Client: A tyrosine on a strand of my target, a bacterial YaeQ family protein, lies against my minibinder's first helix. Here are the sequences.

Target: MGTGATLYRFEIELSDSDRHVYETLELRVARHPSESTAFLIVRVLAYCLEFAPGLEFSKGGISDTDEPALSLRDLTGQRLAWIEIGAPSADRLHRASKSTPRVALYTDRRLELLRTPLEGERIHRASSIQVLCFPQAFLKALEPTLDRNPRWQVSISDAHLYVTAADQSFDMPLERSPLLEE

Starting binder: MEEELRERGRRFTRSLIKKAPRAYIFLAKGLHEISDLGPEELEKELKKLQKKLEDKYGVKLSMFEIAVIAYFNFSSLPGSKPQRNIRKVIRRYQ

Co-folded model of the target and the binder:
Amino acid sequence: MGTGATLYRFEIELSDSDRHVYETLELRVARHPSESTAFLIVRVLAYCLEFAPGLEFSKGGISDTDEPALSLRDLTGQRLAWIEIGAPSADRLHRASKSTPRVALYTDRRLELLRTPLEGERIHRASSIQVLCFPQAFLKALEPTLDRNPRWQVSISDAHLYVTAADQSFDMPLERSPLLEE
Amino acid sequence: MEEELRERGRRFTRSLIKKAPRAYIFLAKGLHEISDLGPEELEKELKKLQKKLEDKYGVKLSMFEIAVIAYFNFSSLPGSKPQRNIRKVIRRYQ
């Protein structure tokens, strides 16, 4: 039972030709009342872009500051990847990077706006943290198609993302950058 | 020439994804499964994929179009062998 969360049931046909991942995903995703539609879309697309067996959405609520948005664990329970959504603090990124060999960030913020508060802060291996920024135009175009039971086709080819939702097509480049330059 | 084939493959791929995303997903998975084949076997499997695209999804692609999409798809694989083999197939249908 969520804390007032709304349940979304995604059916996603995923074809990632850059990683050779081909899956039909049936996802039950709880949307927190404070979570924007854009943030939800970023979370789900990050799941697609990071998919591997053992990848899970956070089970903790809004009060669990130690839980990643997405976590990849091996069969022994060791966390292999820590996936952040949004604009996490420098302290949070530092702790994530100290505890987990791979940290990635998916955000609806422009890269420069994300970086400004982080400059000069201590973040363990900041240049190894990869960031993908979703253009606001892409998110705003996709948002109106979202209902409670979305059926998407998600294709990745040549560092480009294609989403088909409600018989409409949306696409964006996948341009990843280090969180901070060295 | 390789730049031209890659660009044509990109355009064909993007068009197919937008027009028939489920057909593209079927094709991309199939291409991955056959990428290690030599040119003769590769051609035979591409013909099977061509027929299945039409039968299951109503998508008609020429052997040239499918082979050029494969060339583009194989560019993400390590090594040069898949691209060399698919180029031999492309030449048969140019």

Consultant: That is the target's Tyr162, part of a site made of strands and loops bearing serines, aromatic rings and acidic side chains. Every structure and binding outcome I describe is computed, not measured.

Client: Predict what K18D+P21S+I25Y does to target engagement.

Consultant: Probably much weaker engagement. In the binder's first helix, Lys18 rests on the target's Tyr162 and pairs with Asp171. In its second, Pro21 lies against the target's Gln153 and Thr164, and Ile25 against Glu13, Ser15 and Gln153. The mutant has no reliable docking position. Charge repulsion or a crowding ring could be responsible, but the three changes cannot be separated.

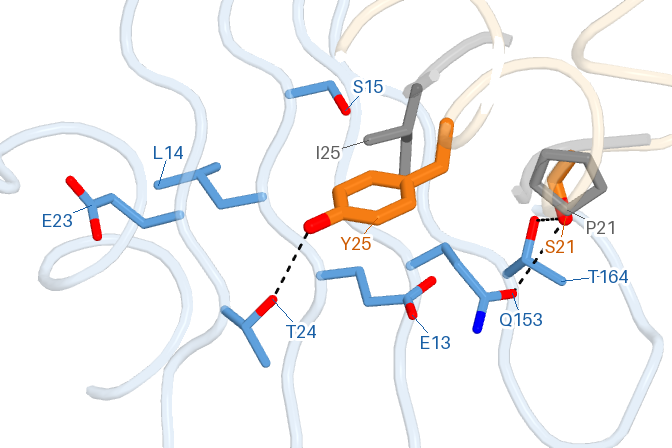
I25Y and P21S near the target's Glu13, Ser15, Gln153 and Thr164, with old side chains gray, new ones orange and target residues blue. Throughout, dashed lines are the polar contacts of just the one model drawn; only those that persist from model to model count as bonds in the text.

Client: Evaluate R6N+T13N+S76Y: better, worse or equivalent?

Consultant: A worse binder, by prediction. In helix one, Asn6 gives up arginine's salt bridge to the target's Asp158, while Asn13 hydrogen-bonds to Ser157, which threonine only grazed. In helix four, Tyr76 trades serine's bond to the target's Ser17 backbone for one to Asp158. The new bonds apparently fail to repay the losses.

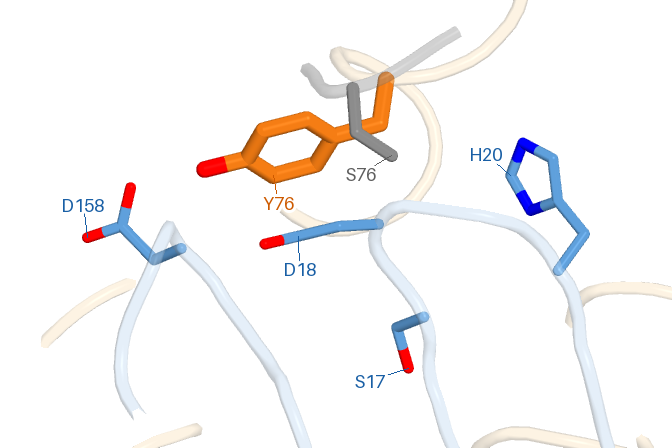
S76Y beside the target's Ser17, Asp18, His20 and Asp158.

Client: Up, down or flat for I17A+A28K+L77I?

Consultant: Sharply down in the model. The binder's Ile17, in helix one, covers the target's Ser155 and Tyr162; Ala28, in helix two, skims Ser15, Ser17 and Tyr22; and Leu77, in a loop, leans on His20. No convincing complex emerges. Lost packing at 17 and crowding at 28 are both plausible.

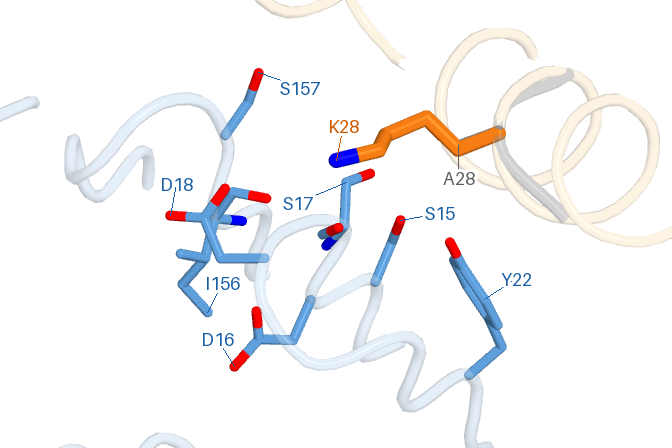
A28K laid onto the earlier design's pose, near the target's Ser15, Ser17 and Tyr22.

Client: Would ordering R22D give me a better binder?

Consultant: No, a far worse one is predicted. The binder's Arg22, in helix two, lies along the target's Gln153, which aspartate scarcely reaches. Binder residues Arg14, Ile17 and Ile25 each lose a packing contact too. I infer that a short, negative side chain sits badly near the target's Glu13.

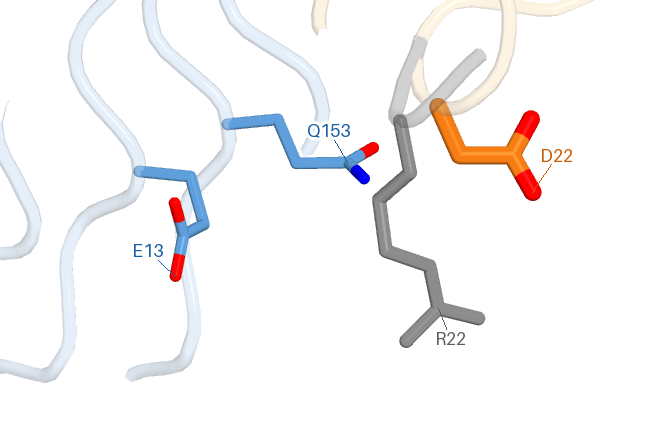
R22D with the target's Glu13 and Gln153.

Client: If the incumbent, still the starting design, acquires A28G, which way does binding move?

Consultant: Downward, most likely. Alanine lightly touches the target's Ser15, Ser17 and Tyr22; glycine retains only a faint contact with Tyr22. Removing the methyl may leave a gap and loosen the helix.

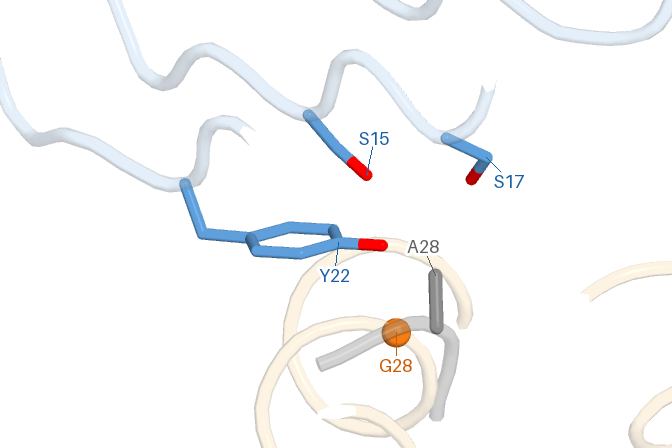
A28G facing the target's Ser15, Ser17 and Tyr22.

Client: Would H32Y hurt how this binder sticks?

Consultant: No, it should help, actually. The binder's His32, in helix two, packs against the target's His20 and Tyr22 and hydrogen-bonds to His20. Tyrosine loses that bond but keeps both packing partners, and the binder's Asn73 gains a bond to the target's Ser17. The larger ring may suit this aromatic patch. This mutant becomes the incumbent.

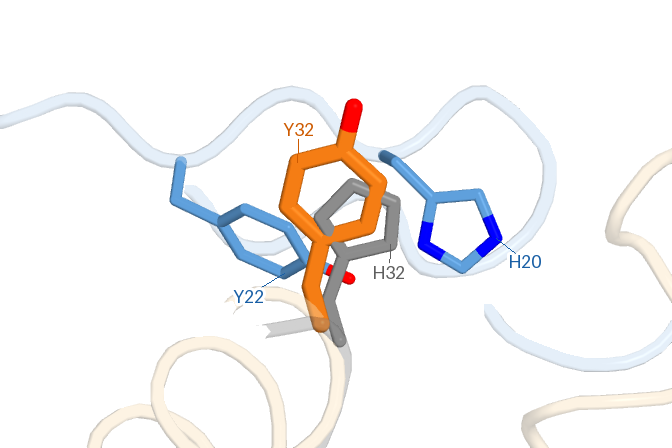
H32Y against the target's His20 and Tyr22.

Client: What do you predict for K18Y+L77N?

Consultant: Probably no change in engagement. Tyr18 replaces lysine's salt bridge to the target's Asp171 with a hydrogen bond and packs on Tyr162 and Ser169, while the binder's Arg14 takes up pairing with Asp171. Asn77 lets go of the target's His20, and the binder's Tyr24 loses its bond to Ser17. Gains and losses seem to cancel, so the incumbent stays.

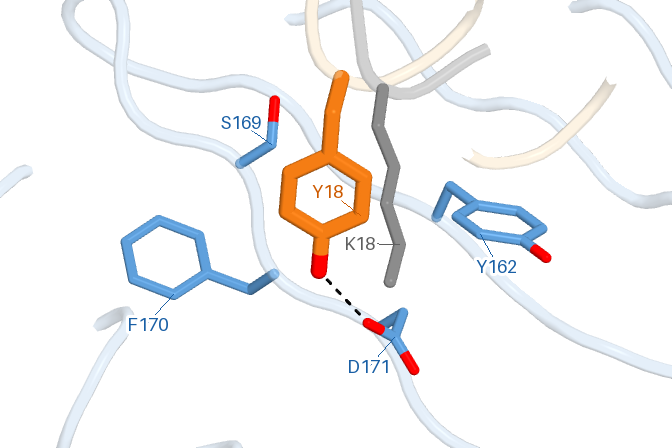
K18Y among the target's Tyr162, Ser169 and Asp171.

Client: Is R14L+L77H better, worse or equivalent?

Consultant: Much worse, as modelled. The binder's Arg14, in helix one, packs against and hydrogen-bonds to the target's Tyr162, and Leu77 touches His20. Leucine cannot make that bond, and histidine is a more polar neighbor for His20. With no dependable pose for the mutant, either could be the cause.

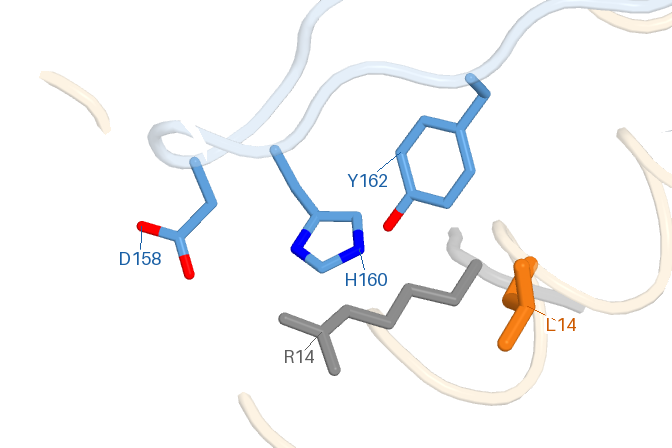
R14L near the target's Asp158, His160 and Tyr162.

Client: Does K47E+S76T send binding up, down or flat?

Consultant: Up, the prediction says. Position 47, in helix three, makes no lasting target contact as either residue. Thr76 keeps serine's hydrogen bonds to the target's Ser17 backbone and His20 and adds packing against Asp18, though the binder's Asn73 loses its bond to Ser17. The extra methyl is an appealing explanation, but K47E could act indirectly. Both changes join the incumbent.

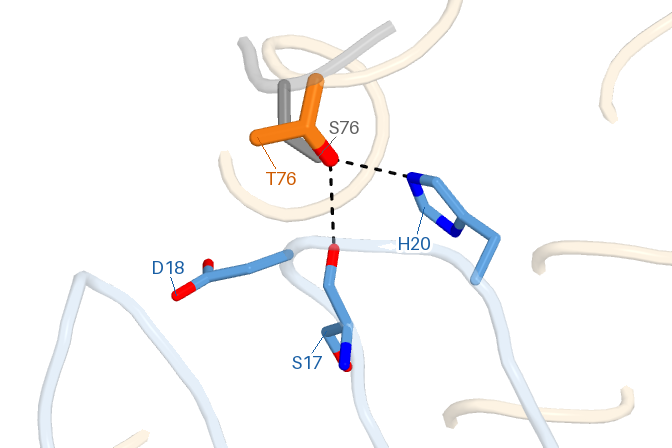
S76T beside the target's Ser17, Asp18 and His20.

Client: Would ordering R10N+A28L+L77H improve on that?

Consultant: No, expect a far worse binder. In the incumbent, Arg10 of helix one forms a salt bridge with the target's Asp158, Ala28 meets Tyr22, and Leu77 meets His20. The mutant finds no settled placement. Lost charge, added bulk at 28 and the loop histidine are all suspects.

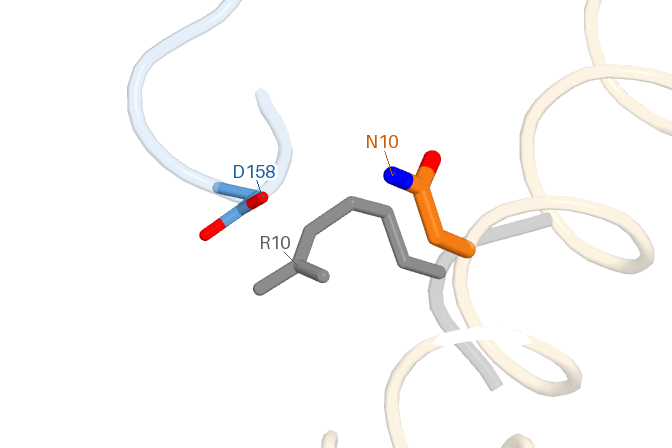
R10N laid onto the earlier design's pose, by the target's Asp158.

Client: Suppose the incumbent acquires I17S+K18H. Where does binding go?

Consultant: Steeply downward, most likely. Both new residues still touch the target's Tyr162, but Ser17 loses isoleucine's contact with Ser155, and His18 offers Asp171 a hydrogen bond in place of a salt bridge. Since an earlier mutant tolerates losing that bridge, I suspect the reduced hydrophobic bulk at 17, though it is never tested alone.

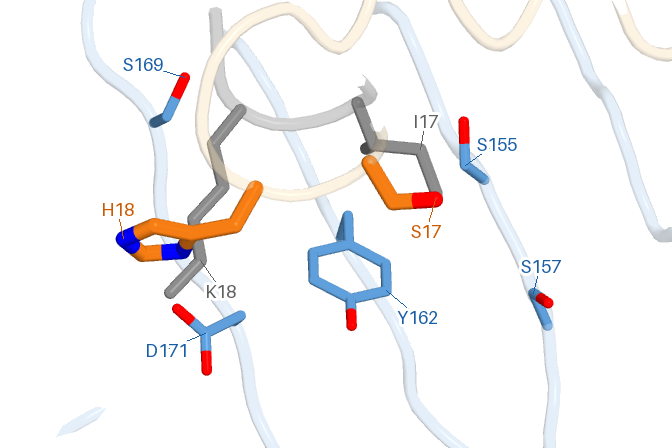
K18H and I17S near the target's Ser155, Tyr162 and Asp171.

Client: Would R10K+R14P+A28T hurt?

Consultant: No, likely no real effect. Lys10 loses the salt bridge and only brushes the target's Asp158. Pro14 still touches Tyr162 but cannot pair with Asp171. Thr28 exchanges alanine's Tyr22 contact for a hydrogen bond to Ser15, while the binder's Tyr24 loses its bond to Ser17. The contacts don't explain such tolerance, especially of a helical proline. The incumbent stays.

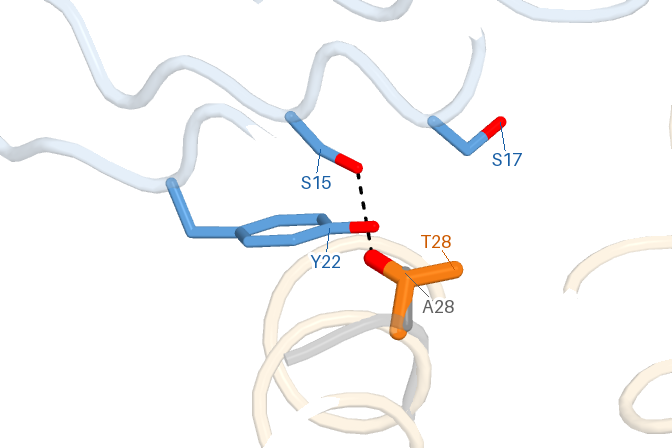
A28T facing the target's Ser15, Ser17 and Tyr22.

Client: Predict the consequence of R22K.

Consultant: Engagement probably stays level, so it is not kept. The incumbent's Arg22 pairs with the target's Glu13 and packs on Gln153; lysine retains just the packing. A long, positive side chain may suffice without a fixed salt bridge.

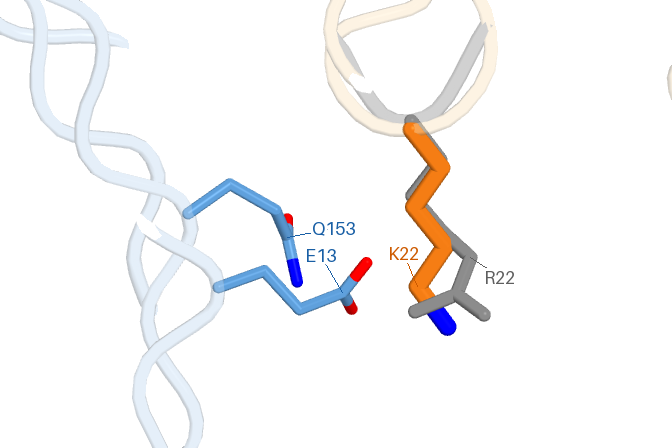
R22K with the target's Glu13 and Gln153.

Client: How do you evaluate R6Y+N73Q?

Consultant: Equivalent, by computation. Arg6 has no steady partner in the incumbent, and tyrosine only grazes the target's Asp158. In helix four, Gln73 swaps a backbone hydrogen bond with the target's His20 for a bond to Tyr22 and packing on Ser17. Binder residues Arg22, Tyr24 and Thr76 each lose a contact, perhaps offsetting that. Neither change is kept.

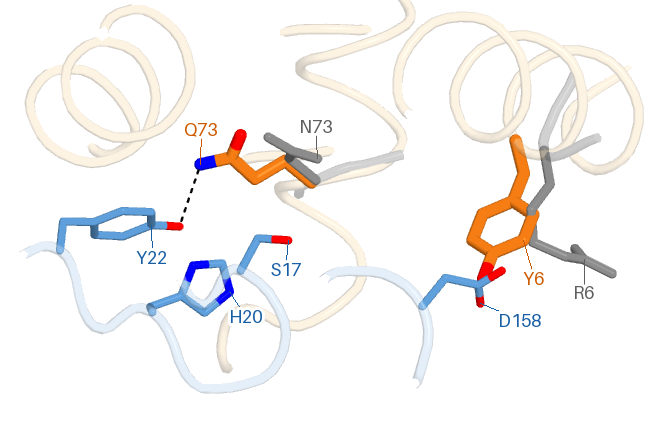
N73Q and R6Y with the target's Ser17, His20, Tyr22 and Asp158.

Client: Up, down or flat for R6Y+R22K+F72L?

Consultant: Predicted up. Position 6 still has no steady partner. Lys22 keeps arginine's Glu13 salt bridge and Gln153 contact and also packs on Glu13. Leu72, in helix four, rests against the target's Asp158 as phenylalanine did. The binder's Asn73 regains its bond to Ser17, while Ile17 leaves Ser155 and Lys18 leaves Tyr162. R22K alone is neutral, so the gain may come from the other changes or the combination. All three are kept.

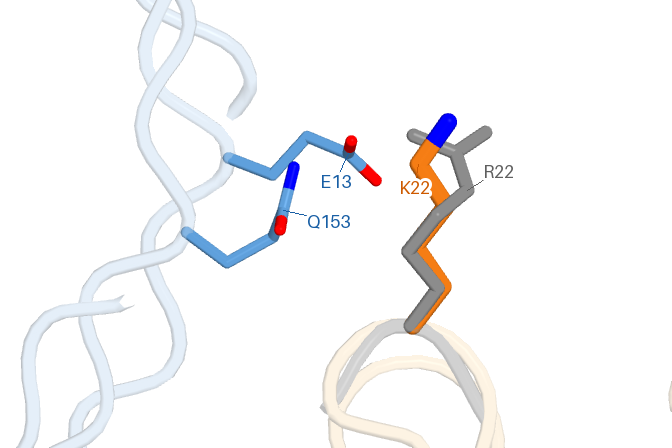
R22K, in this triple mutant, beside the target's Glu13 and Gln153.

Client: Which design is best overall?

Consultant: That one, carrying R6Y+R22K+H32Y+K47E+F72L+S76T. It has a confidently modelled interface and is predicted to bind far better than the start.

Final binder: MEEELYERGRRFTRSLIKKAPKAYIFLAKGLYEISDLGPEELEKELEKLQKKLEDKYGVKLSMFEIAVIAYLNFSTLPGSKPQRNIRKVIRRYQ

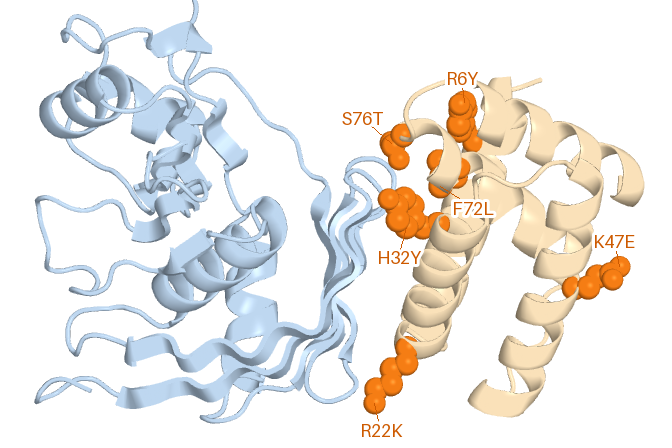
The final complex, with the target pale blue, the binder pale orange and side chains that differ from the start as orange spheres.

Client: So what does this target want?

Consultant: The predictions favor tyrosine at binder position 32 against the target's His20 and Tyr22, a long positive side chain at 22 near Glu13 and Gln153, and something small at 28, alanine or possibly threonine. With less certainty, since they change only in groups, they favor threonine at 76 by the Ser17 loop and hydrophobic packing from Ile17, Pro21, Ile25 and Leu77. The binder's Tyr24 and Asn73 hydrogen-bond to the target's Ser17, and Arg10 and Arg14 pair with Asp158 and Asp171, though those bridges appear negotiable.

The predictions argue against aspartate at 22 and glycine at 28. Bulk at 28, small residues at 17 and histidine at 77 also warrant caution, though each appears only alongside other changes.